Target, plasmid stabilization protein: MNTKTYRLTLTAEMHLKKAVRDTKERWGIAQARQYSAALLAGFQHIAENHEGFNSPHRDDLATGTGFLIHLVEHRYIAFQPYDKDTIIIIGIFHESMDMPNRLKELQHMTMHEIATIQRES

Starting binder, a nanobody (VHH): QVQLVESGGGLVQPGGSLRLSCAASRSIGRFLTMGWYRQAPGKERESVASHFLDFEPEYADSVKGRFTISRDNAKNTVYLQMNSLKPEDTAVYYCTTASRSIGRTSWGQGTQVTVSS

In silico complex, binder last:
Amino acid sequence: MNTKTYRLTLTAEMHLKKAVRDTKERWGIAQARQYSAALLAGFQHIAENHEGFNSPHRDDLATGTGFLIHLVEHRYIAFQPYDKDTIIIIGIFHESMDMPNRLKELQHMTMHEIATIQRES
Amino acid sequence: QVQLVESGGGLVQPGGSLRLSCAASRSIGRFLTMGWYRQAPGKERESVASHFLDFEPEYADSVKGRFTISRDNAKNTVYLQMNSLKPEDTAVYYCTTASRSIGRTSWGQGTQVTVSS
Repeated sequence: MNTKTYRLTLTAEMHLKKAVRDTKERWGIAQARQYSAALLAGFQHIAENHEGFNSPHRDDLATGTGFLIHLVEHRYIAFQPYDKDTIIIIGIFHESMDMPNRLKELQHMTMHEIATIQRES
Repeated sequence: QVQLVESGGGLVQPGGSLRLSCAASRSIGRFLTMGWYRQAPGKERESVASHFLDFEPEYADSVKGRFTISRDNAKNTVYLQMNSLKPEDTAVYYCTTASRSIGRTSWGQGTQVTVSS
């Protein structure tokens, strides 16, 4: 049994819904369904394996934010360890987006949303 | 931790109906995905029905038109309505879900469905 898991901030959920909806509009429902399954599997993969990642350094994208970045299905997945078994998915961005500005905006929202998650726990 | 408990299985005659339930142990917020899987003896677990966000549900070809997946977010419960049951539907049925708050859940014990004359 694997105890590793992920949680999404409200902002990350909105990003996921938009990414999948955009894929549906551009490529149809079948592609969107496959894509959504791959993203969720990717979140679980990150939850289980992130401590062993030897990913390229991304200071230009994540410096000063405390976020970690991993690429899944043409999306940058921004996440943060929460406890020994849980990561928090904080943002999902198309690989062509202006990541530095998006990460800075996300930083302020994430602090609030993580505090909300802690209170719900 | 959140646990999912499947229920509603039983013995039923061909052509009968059953409604399976999958209840979460506490509120888990809005479901991101829901799925029902089944495993017959000696076979691998297979997907029966799935639903992601506000997309249309998807079903295995063998159950299309007979099974319907649904949910009640207020009760933290996912359902599988099974009509026109056939002996080939005999299996242990499992649910899985993911939500914003808990990620994907582990497999539970499942609920046995037996379709026999």

The site combines a helical surface of the target, including Glu13, Leu16, Lys17, Val20, Arg33 and Leu40, with a strand running from Thr5 to Leu8. Numbering is sequential along each chain and follows no antibody scheme. All structures and effects on binding are computed estimates, untested by experiment. Each candidate is compared with the baseline, the best design so far. Mutated residues always belong to the binder, and the residues they contact to the target.

## Candidate 1

The mutations p.Phe52Tyr + p.Ala98Asn + p.Arg100Gln alter CDR2 and CDR3. The starting binder has no reliable placement on the target, so the old residues have no assignable contacts. It would seem that the set leaves predicted affinity about where it was. The placement remains uncertain.

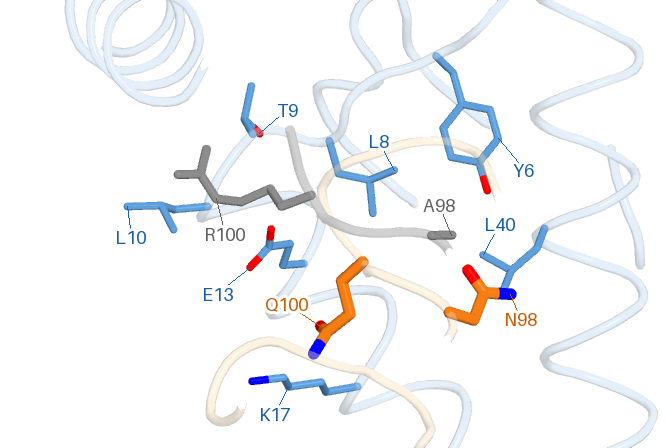
Mutations p.Arg100Gln and p.Ala98Asn near target Leu8, Glu13 and Lys17, with old side chains gray, new ones orange and target residues blue. These views use one predicted model apiece and draw its polar contacts as dashes; the text goes by what most predictions agree on, which may be fewer bonds.

## Candidate 2

Next, p.Ser106Ile replaces a small polar CDR3 residue whose partners are unknown. Effect on affinity: essentially none expected. A branched hydrophobic side chain here does not settle the binder's position.

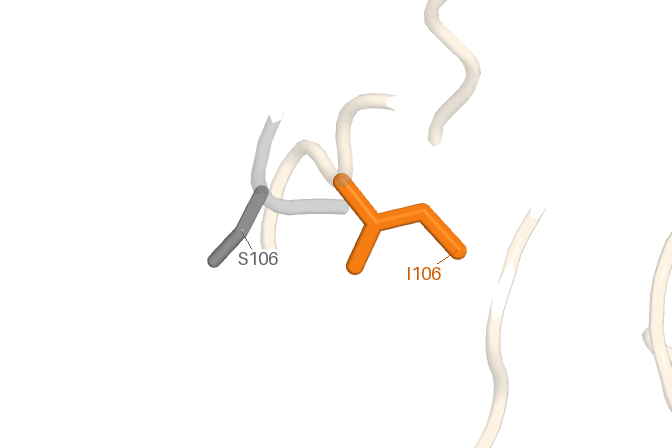
Mutation p.Ser106Ile, with the old binder overlaid on the new pose and no target residue near enough to draw.

## Candidate 3

The pair p.Phe52Asn + p.Arg104Trp removes a CDR2 ring and a CDR3 charge, neither with established contacts. If you make these mutations, predicted binding goes down. Without a trustworthy pose, contacts cannot explain why.

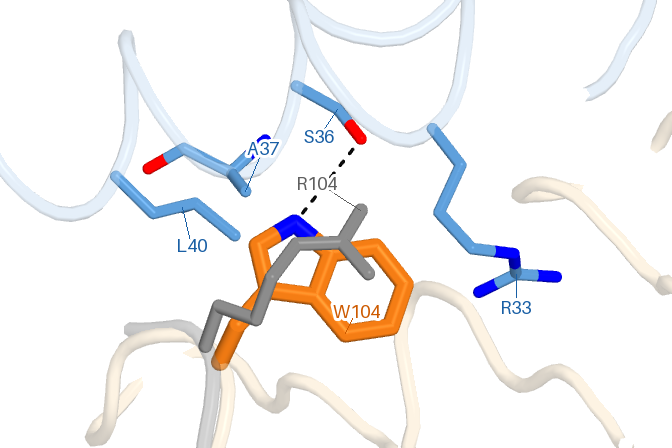
Mutation p.Arg104Trp near target Arg33, Ser36, Ala37 and Leu40, with the old binder overlaid on the new pose.

## Candidate 4

With p.Ser106Tyr, the same unplaced CDR3 serine becomes aromatic. It would seem that modelled affinity stays about level. The pose is still unresolved, and the starting sequence remains the baseline.

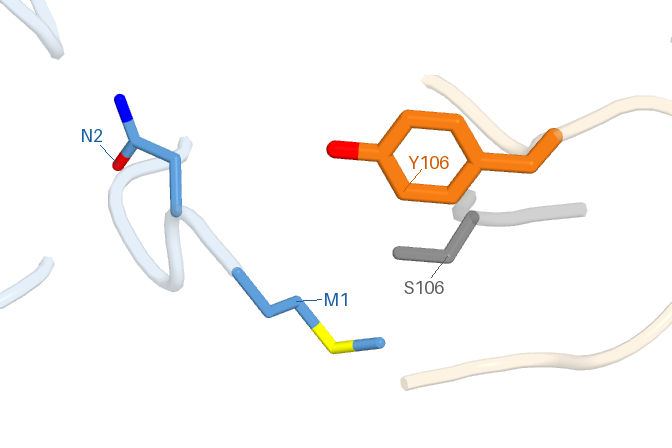
Mutation p.Ser106Tyr near target Met1 and Asn2.

## Candidate 5

The set p.Thr33Leu + p.Phe52Ile + p.Ser101Asn changes one residue in each CDR, again without known partners. Expected effect on affinity: strongly beneficial.

A credible pose appears. Leu33 rests against target Leu40, and Ile52 against Ser36, Ala37 and Leu40. Asn101 lies against Arg7, with a backbone hydrogen bond to it and another hydrogen bond to Glu120. Aliphatic packing on the helix plausibly complements polar bonding at the strand, although no single mutation can take the credit. All three enter the baseline.

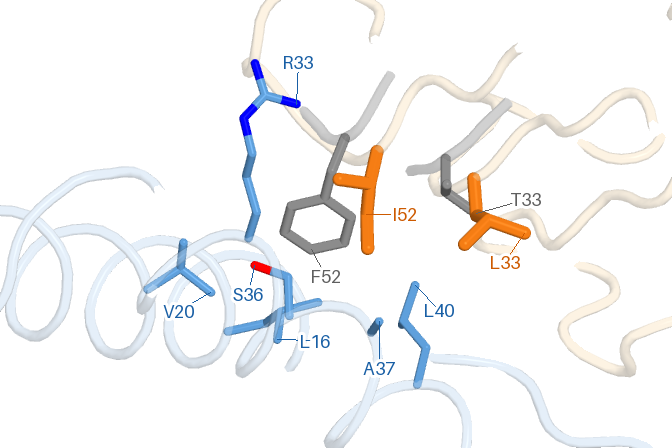
Mutations p.Phe52Ile and p.Thr33Leu near target Ser36, Ala37 and Leu40.

## Candidate 6

In CDR2, p.Phe55Leu replaces a ring touching target Val20, Ile29, Ala32 and Arg33. If you make this mutation, predicted binding goes up.

Leu55 trades Ile29 for Lys24 and keeps the other partners. Binder Ile52 and the Pro57 backbone now reach target Arg33, while binder Glu58 loses its salt bridge there. Leucine probably fits between the helices more easily than a rigid ring. It is carried forward.

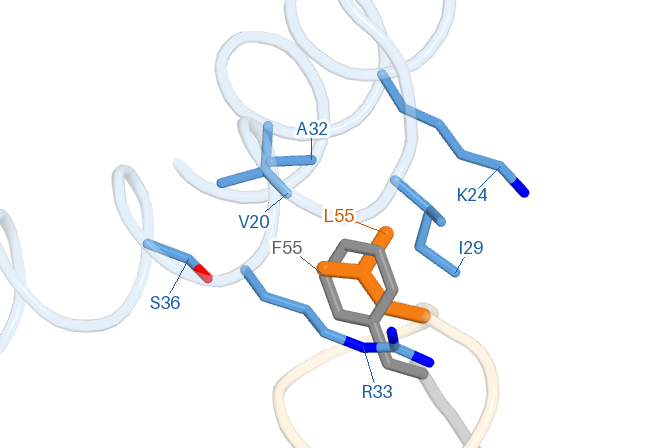
Mutation p.Phe55Leu among target Val20, Lys24, Ile29, Ala32 and Arg33.

## Candidate 7

Three CDR3 residues change in p.Ser99Asp + p.Gly103Leu + p.Arg104Asp. Ser99 grazes target Tyr6, Gly103 pairs with its backbone, and Arg104 touches Gln44 and forms a salt bridge with Glu48. It would seem that the set leaves predicted affinity lower.

The pose moves. Asp99 only brushes Ala37 and Ala41, positions 103 and 104 lose steady contact, and binder Arg100 loses its hydrogen bonds to target Leu8. Disrupted strand pairing and a reversed charge near Glu48 are likely causes, so the baseline stands.

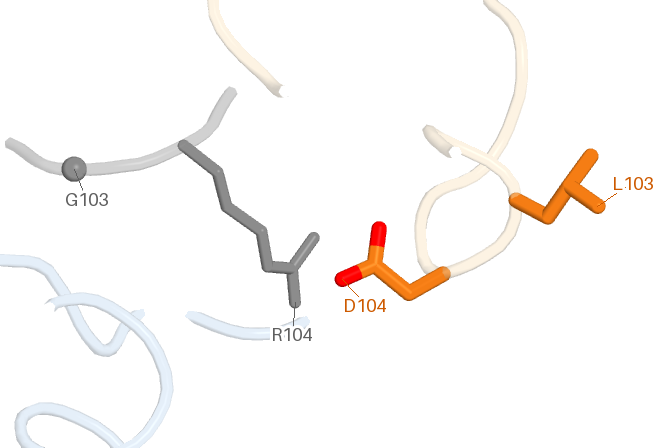
Mutations p.Arg104Asp and p.Gly103Leu, with the old binder overlaid on the new pose and no target residue within drawing range.

## Candidate 8

Consider p.Arg30Tyr + p.Leu53Phe. Arg30, in CDR1, forms a salt bridge with target Glu13 but lies near the like charge of Lys17. Leu53, in CDR2, contacts Leu16 and Val20. Expected effect on affinity: strongly detrimental.

Tyr30 lies against Glu13 and Lys17, and Phe53 adds Ser36 to the leucine's partners. Binder Arg100 and Ile102 each lose a hydrogen bond to the target strand. The ring at 53 may crowd the interface, but this pair cannot separate the two effects. Neither mutation is kept.

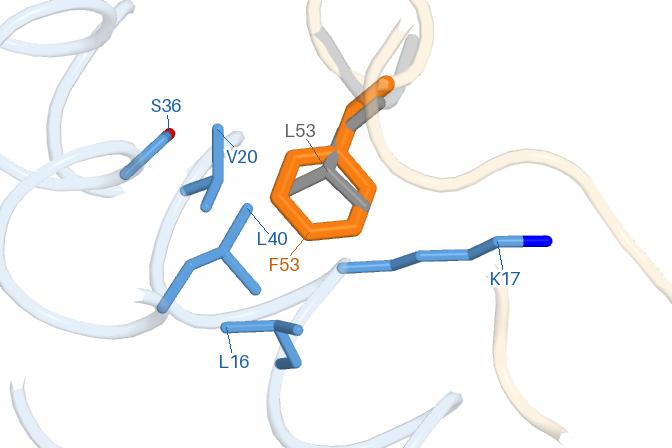
Mutation p.Leu53Phe near target Leu16, Val20 and Ser36.

## Candidate 9

Both mutations in p.Leu53Trp + p.Glu58Tyr lie in CDR2, where Leu53 touches target Leu16 and Val20 and Glu58 touches Arg33. If you make them, predicted binding falls sharply. The binder no longer has a dependable pose. Tryptophan may be too large for the leucine's space, though Tyr58 could contribute.

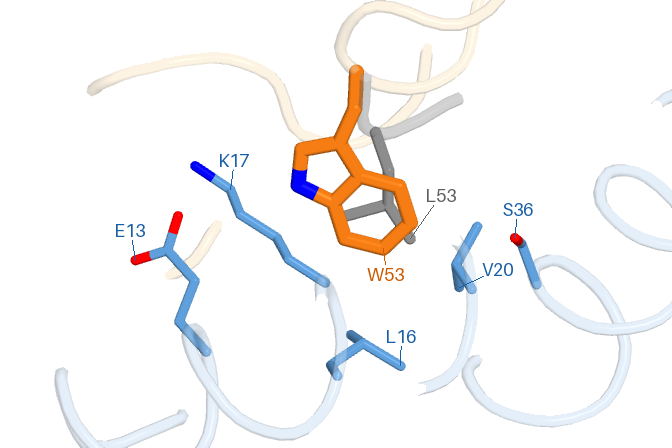
Mutation p.Leu53Trp near target Leu16, Lys17 and Val20.

## Candidate 10

In p.Arg30Tyr + p.Ile102Phe, Arg30 again starts beside target Glu13 and Lys17, while Ile102 in CDR3 makes a backbone hydrogen bond to Thr5. It would seem that the pair leaves modelled affinity higher.

Tyr30 packs against both charged residues, Phe102 keeps the backbone bond, and binder Glu58 regains its salt bridge with target Arg33. Relief of repulsion from Lys17 may help, although Phe102's share is unknown. The result also points to Phe53 as the liability in candidate 8. Both mutations join the baseline.

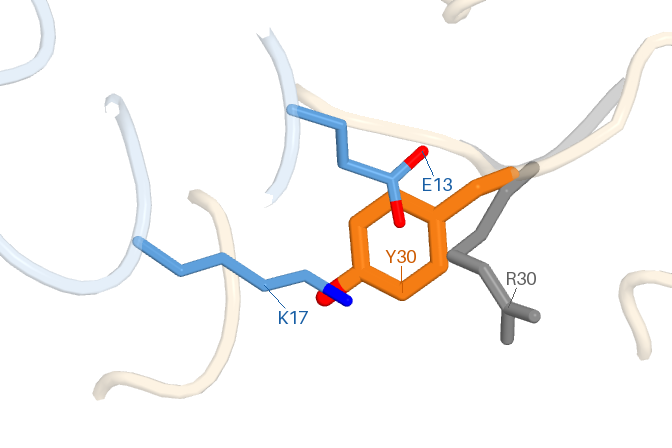
Mutation p.Arg30Tyr beside target Glu13 and Lys17.

## Candidate 11

The set p.Leu53Phe + p.Leu55Phe + p.Glu58Tyr puts three rings into CDR2. Leu53 touches target Leu16 and Val20; Leu55 touches Val20, Lys24, Ile29, Ala32 and Arg33; and Glu58 pairs with Arg33. Expected effect on affinity: detrimental.

The binder shifts. Phe53 meets Leu16 and Lys17, Phe55 moves toward Lys17 and Arg21, and Tyr58 contacts Ile29, Ala30 and Arg33 without a salt bridge. Binder Leu32 leaves target Leu40. The added bulk seems to displace the loop, and the set is dropped.

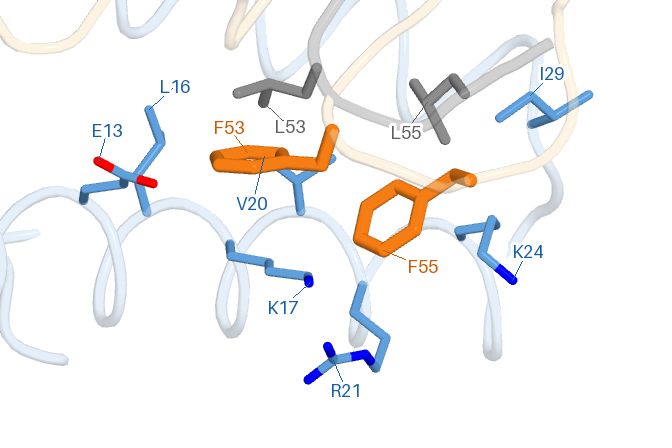
Mutations p.Leu55Phe and p.Leu53Phe near target Leu16, Lys17, Val20, Arg21 and Lys24.

## Candidate 12

For p.Tyr30Ser + p.Ser99Phe, the old Tyr30 lies against target Glu13 and Lys17, and Ser99 has no stable partner. If you make these mutations, predicted binding roughly stays put.

Ser30 hydrogen bonds to Glu13, binder Asp54 gains a salt bridge with target Lys17, and Phe99 finds no lasting contact. The polar bonds may compensate for the lost ring. The baseline is unchanged.

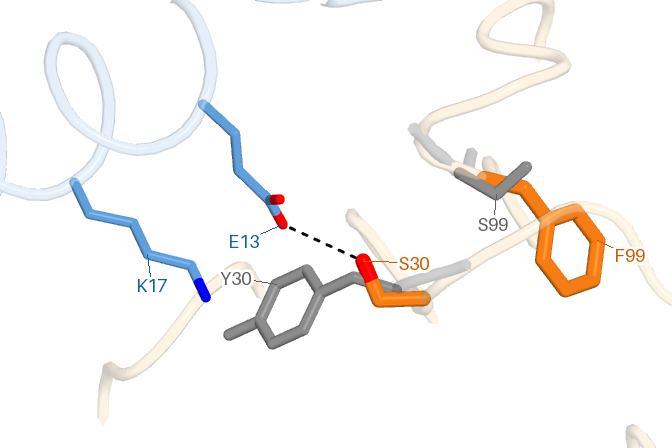
Mutations p.Tyr30Ser and p.Ser99Phe, with target Glu13 and Lys17.

## Candidate 13

The set p.Leu32Phe + p.Pro57Ala + p.Arg104Ile spans all three CDRs. Leu32 contacts target Leu40, Pro57 skims Arg33, and Arg104 contacts Gln44. It would seem that these mutations lower computed affinity.

Phe32 reaches Leu8, Glu13, Leu16 and Leu40, Ala57 still skims Arg33, and Ile104 touches Leu40 in place of Gln44. Binder Tyr30 loses target Glu13. Broader hydrophobic contact does not ensure a better fit, and the contacts single out no cause. None is retained.

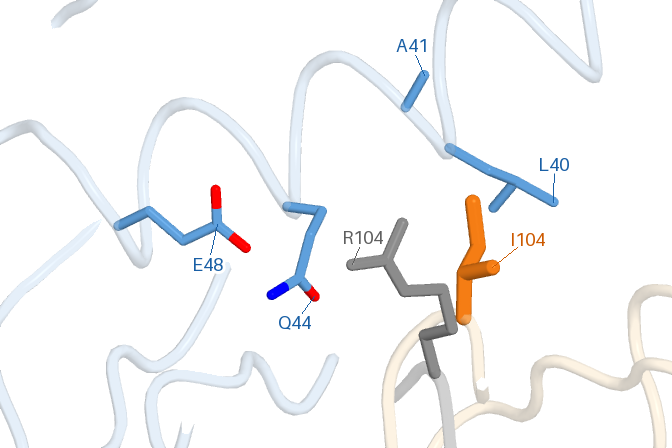
Mutation p.Arg104Ile near target Leu40, Gln44 and Glu48.

## Candidate 14

Two leucines change in p.Leu33Phe + p.Leu53Ser. Leu33 rests on target Leu40, and Leu53 on Leu16 and Val20. Expected effect on affinity: strongly detrimental.

Phe33 hardly reaches Leu40, Ser53 keeps only Val20, and binder Glu58 loses its salt bridge with target Arg33. Serine probably leaves the hydrophobic patch underfilled, so position 53 appears sensitive to both too little and too much bulk. Both leucines stay.

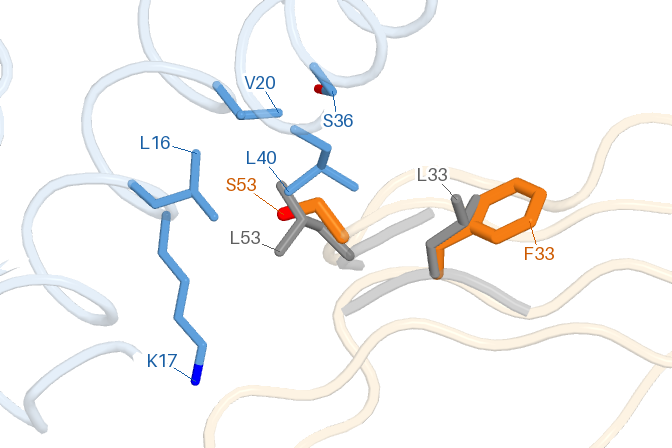
Mutations p.Leu53Ser and p.Leu33Phe near target Leu16, Val20 and Leu40.

## Candidate 15

Now take p.Tyr30Arg + p.Arg100Tyr. Tyr30 contacts target Glu13 and Lys17. Arg100 pairs with the Leu8 backbone, packs against Leu8, Leu10 and Glu13, and forms a salt bridge with Glu13. If you make this exchange, predicted binding drops steeply.

Tyr100 keeps the backbone pairing and reaches Lys17, but loses Leu10 and the salt bridge. Arg30 bridges to Glu13 while again facing Lys17. Position 100 therefore seems the better place for a positive charge, and the baseline stands.

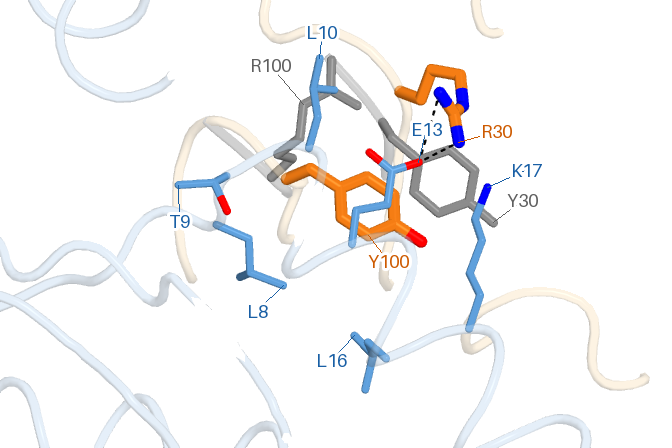
Mutations p.Arg100Tyr and p.Tyr30Arg near target Leu8, Leu10, Glu13 and Lys17.

## Candidate 16

In CDR1, p.Tyr30Ser + p.Met34Thr replaces the tyrosine against target Glu13 and Lys17 and a methionine with no steady target contact. It would seem that the pair raises predicted affinity.

As in candidate 12, Ser30 hydrogen bonds to Glu13 and binder Asp54 pairs with target Lys17. Binder Gly103 also gains a backbone hydrogen bond to target Tyr6. Thr34 makes no steady contact, so any contribution is presumably indirect. Because Ser30 gave no gain alongside Phe99, credit goes to the pair, which enters the baseline.

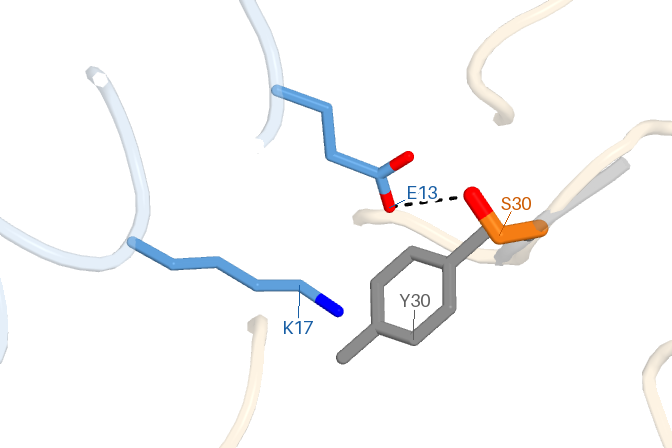
Mutation p.Tyr30Ser beside target Glu13 and Lys17.

## Candidate 17

The single mutation p.Leu33Tyr replaces a CDR1 leucine that now only brushes target Leu40. Effect on affinity: little or none expected.

Tyr33 touches Leu40 just as lightly. Binder Leu32 gains contacts while hydrogen bonds from CDR3 rearrange. Position 33 appears peripheral enough to tolerate a ring, and the baseline keeps leucine.

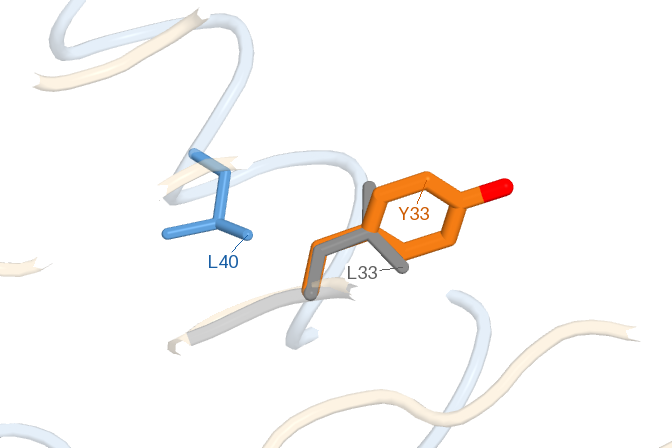
Mutation p.Leu33Tyr near target Leu40.

## Candidate 18

In p.Leu55Phe + p.Arg100Leu, the old Leu55 contacts target Val20, Lys24, Ala32 and Arg33, while Arg100 engages Leu8, Leu10 and Glu13. If you make these mutations, predicted binding goes down markedly.

The pose changes. Phe55 leaves Ala32 and Arg33 for Arg21 and Ile29. Leu100 touches Glu13 and Lys17, with neither the salt bridge nor the backbone pairing, and binder Ile52 loses target Ser36 and Ala37. Both mutations probably disturb anchoring points, and neither is kept.

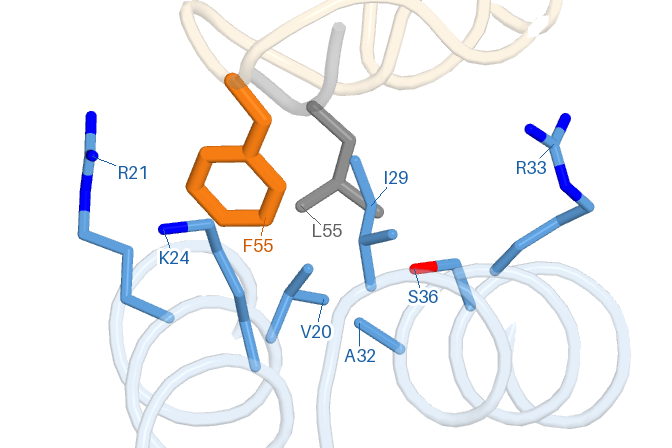
Mutation p.Leu55Phe near target Val20, Arg21, Lys24 and Ile29.

## The resulting design

Candidate 16 is the best overall, with a confidently modelled interface and far better predicted binding than the start. It carries p.Arg30Ser + p.Thr33Leu + p.Met34Thr + p.Phe52Ile + p.Phe55Leu + p.Ser101Asn + p.Ile102Phe.

Final sequence: QVQLVESGGGLVQPGGSLRLSCAASRSIGSFLLTGWYRQAPGKERESVASHILDLEPEYADSVKGRFTISRDNAKNTVYLQMNSLKPEDTAVYYCTTASRNFGRTSWGQGTQVTVSS

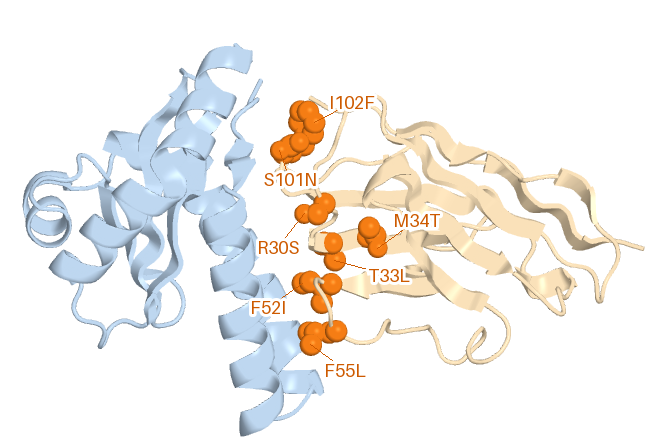
The final complex, with the target pale blue, the binder pale orange and side chains that differ from the start as orange spheres.

On the target's helices, the predictions favor medium-sized aliphatic side chains: binder Leu32 and Ile52 at target Leu40, Leu53 at Leu16 and Val20, and Leu55 among Val20, Lys24, Ala32 and Arg33. Around these, they favor matched polar groups, with binder Arg100 and a neutral Ser30 at target Glu13, and Asp54 at Lys17. Binder residues 56 to 58 lie against target Arg33.

Along the target strand, the favored CDR3 pairs its backbone through Arg100 with Leu8 and through Gly103 with Tyr6, while Asn101 bonds to Arg7 and Arg104 to Thr5.

The predictions argue against rings at binder positions 53 and 55, serine at 53, arginine at 30, loss of Arg100, and replacement of Gly103 and Arg104. Of these, only the preference at 55 is isolated by a single mutation; the rest are inferred from combinations.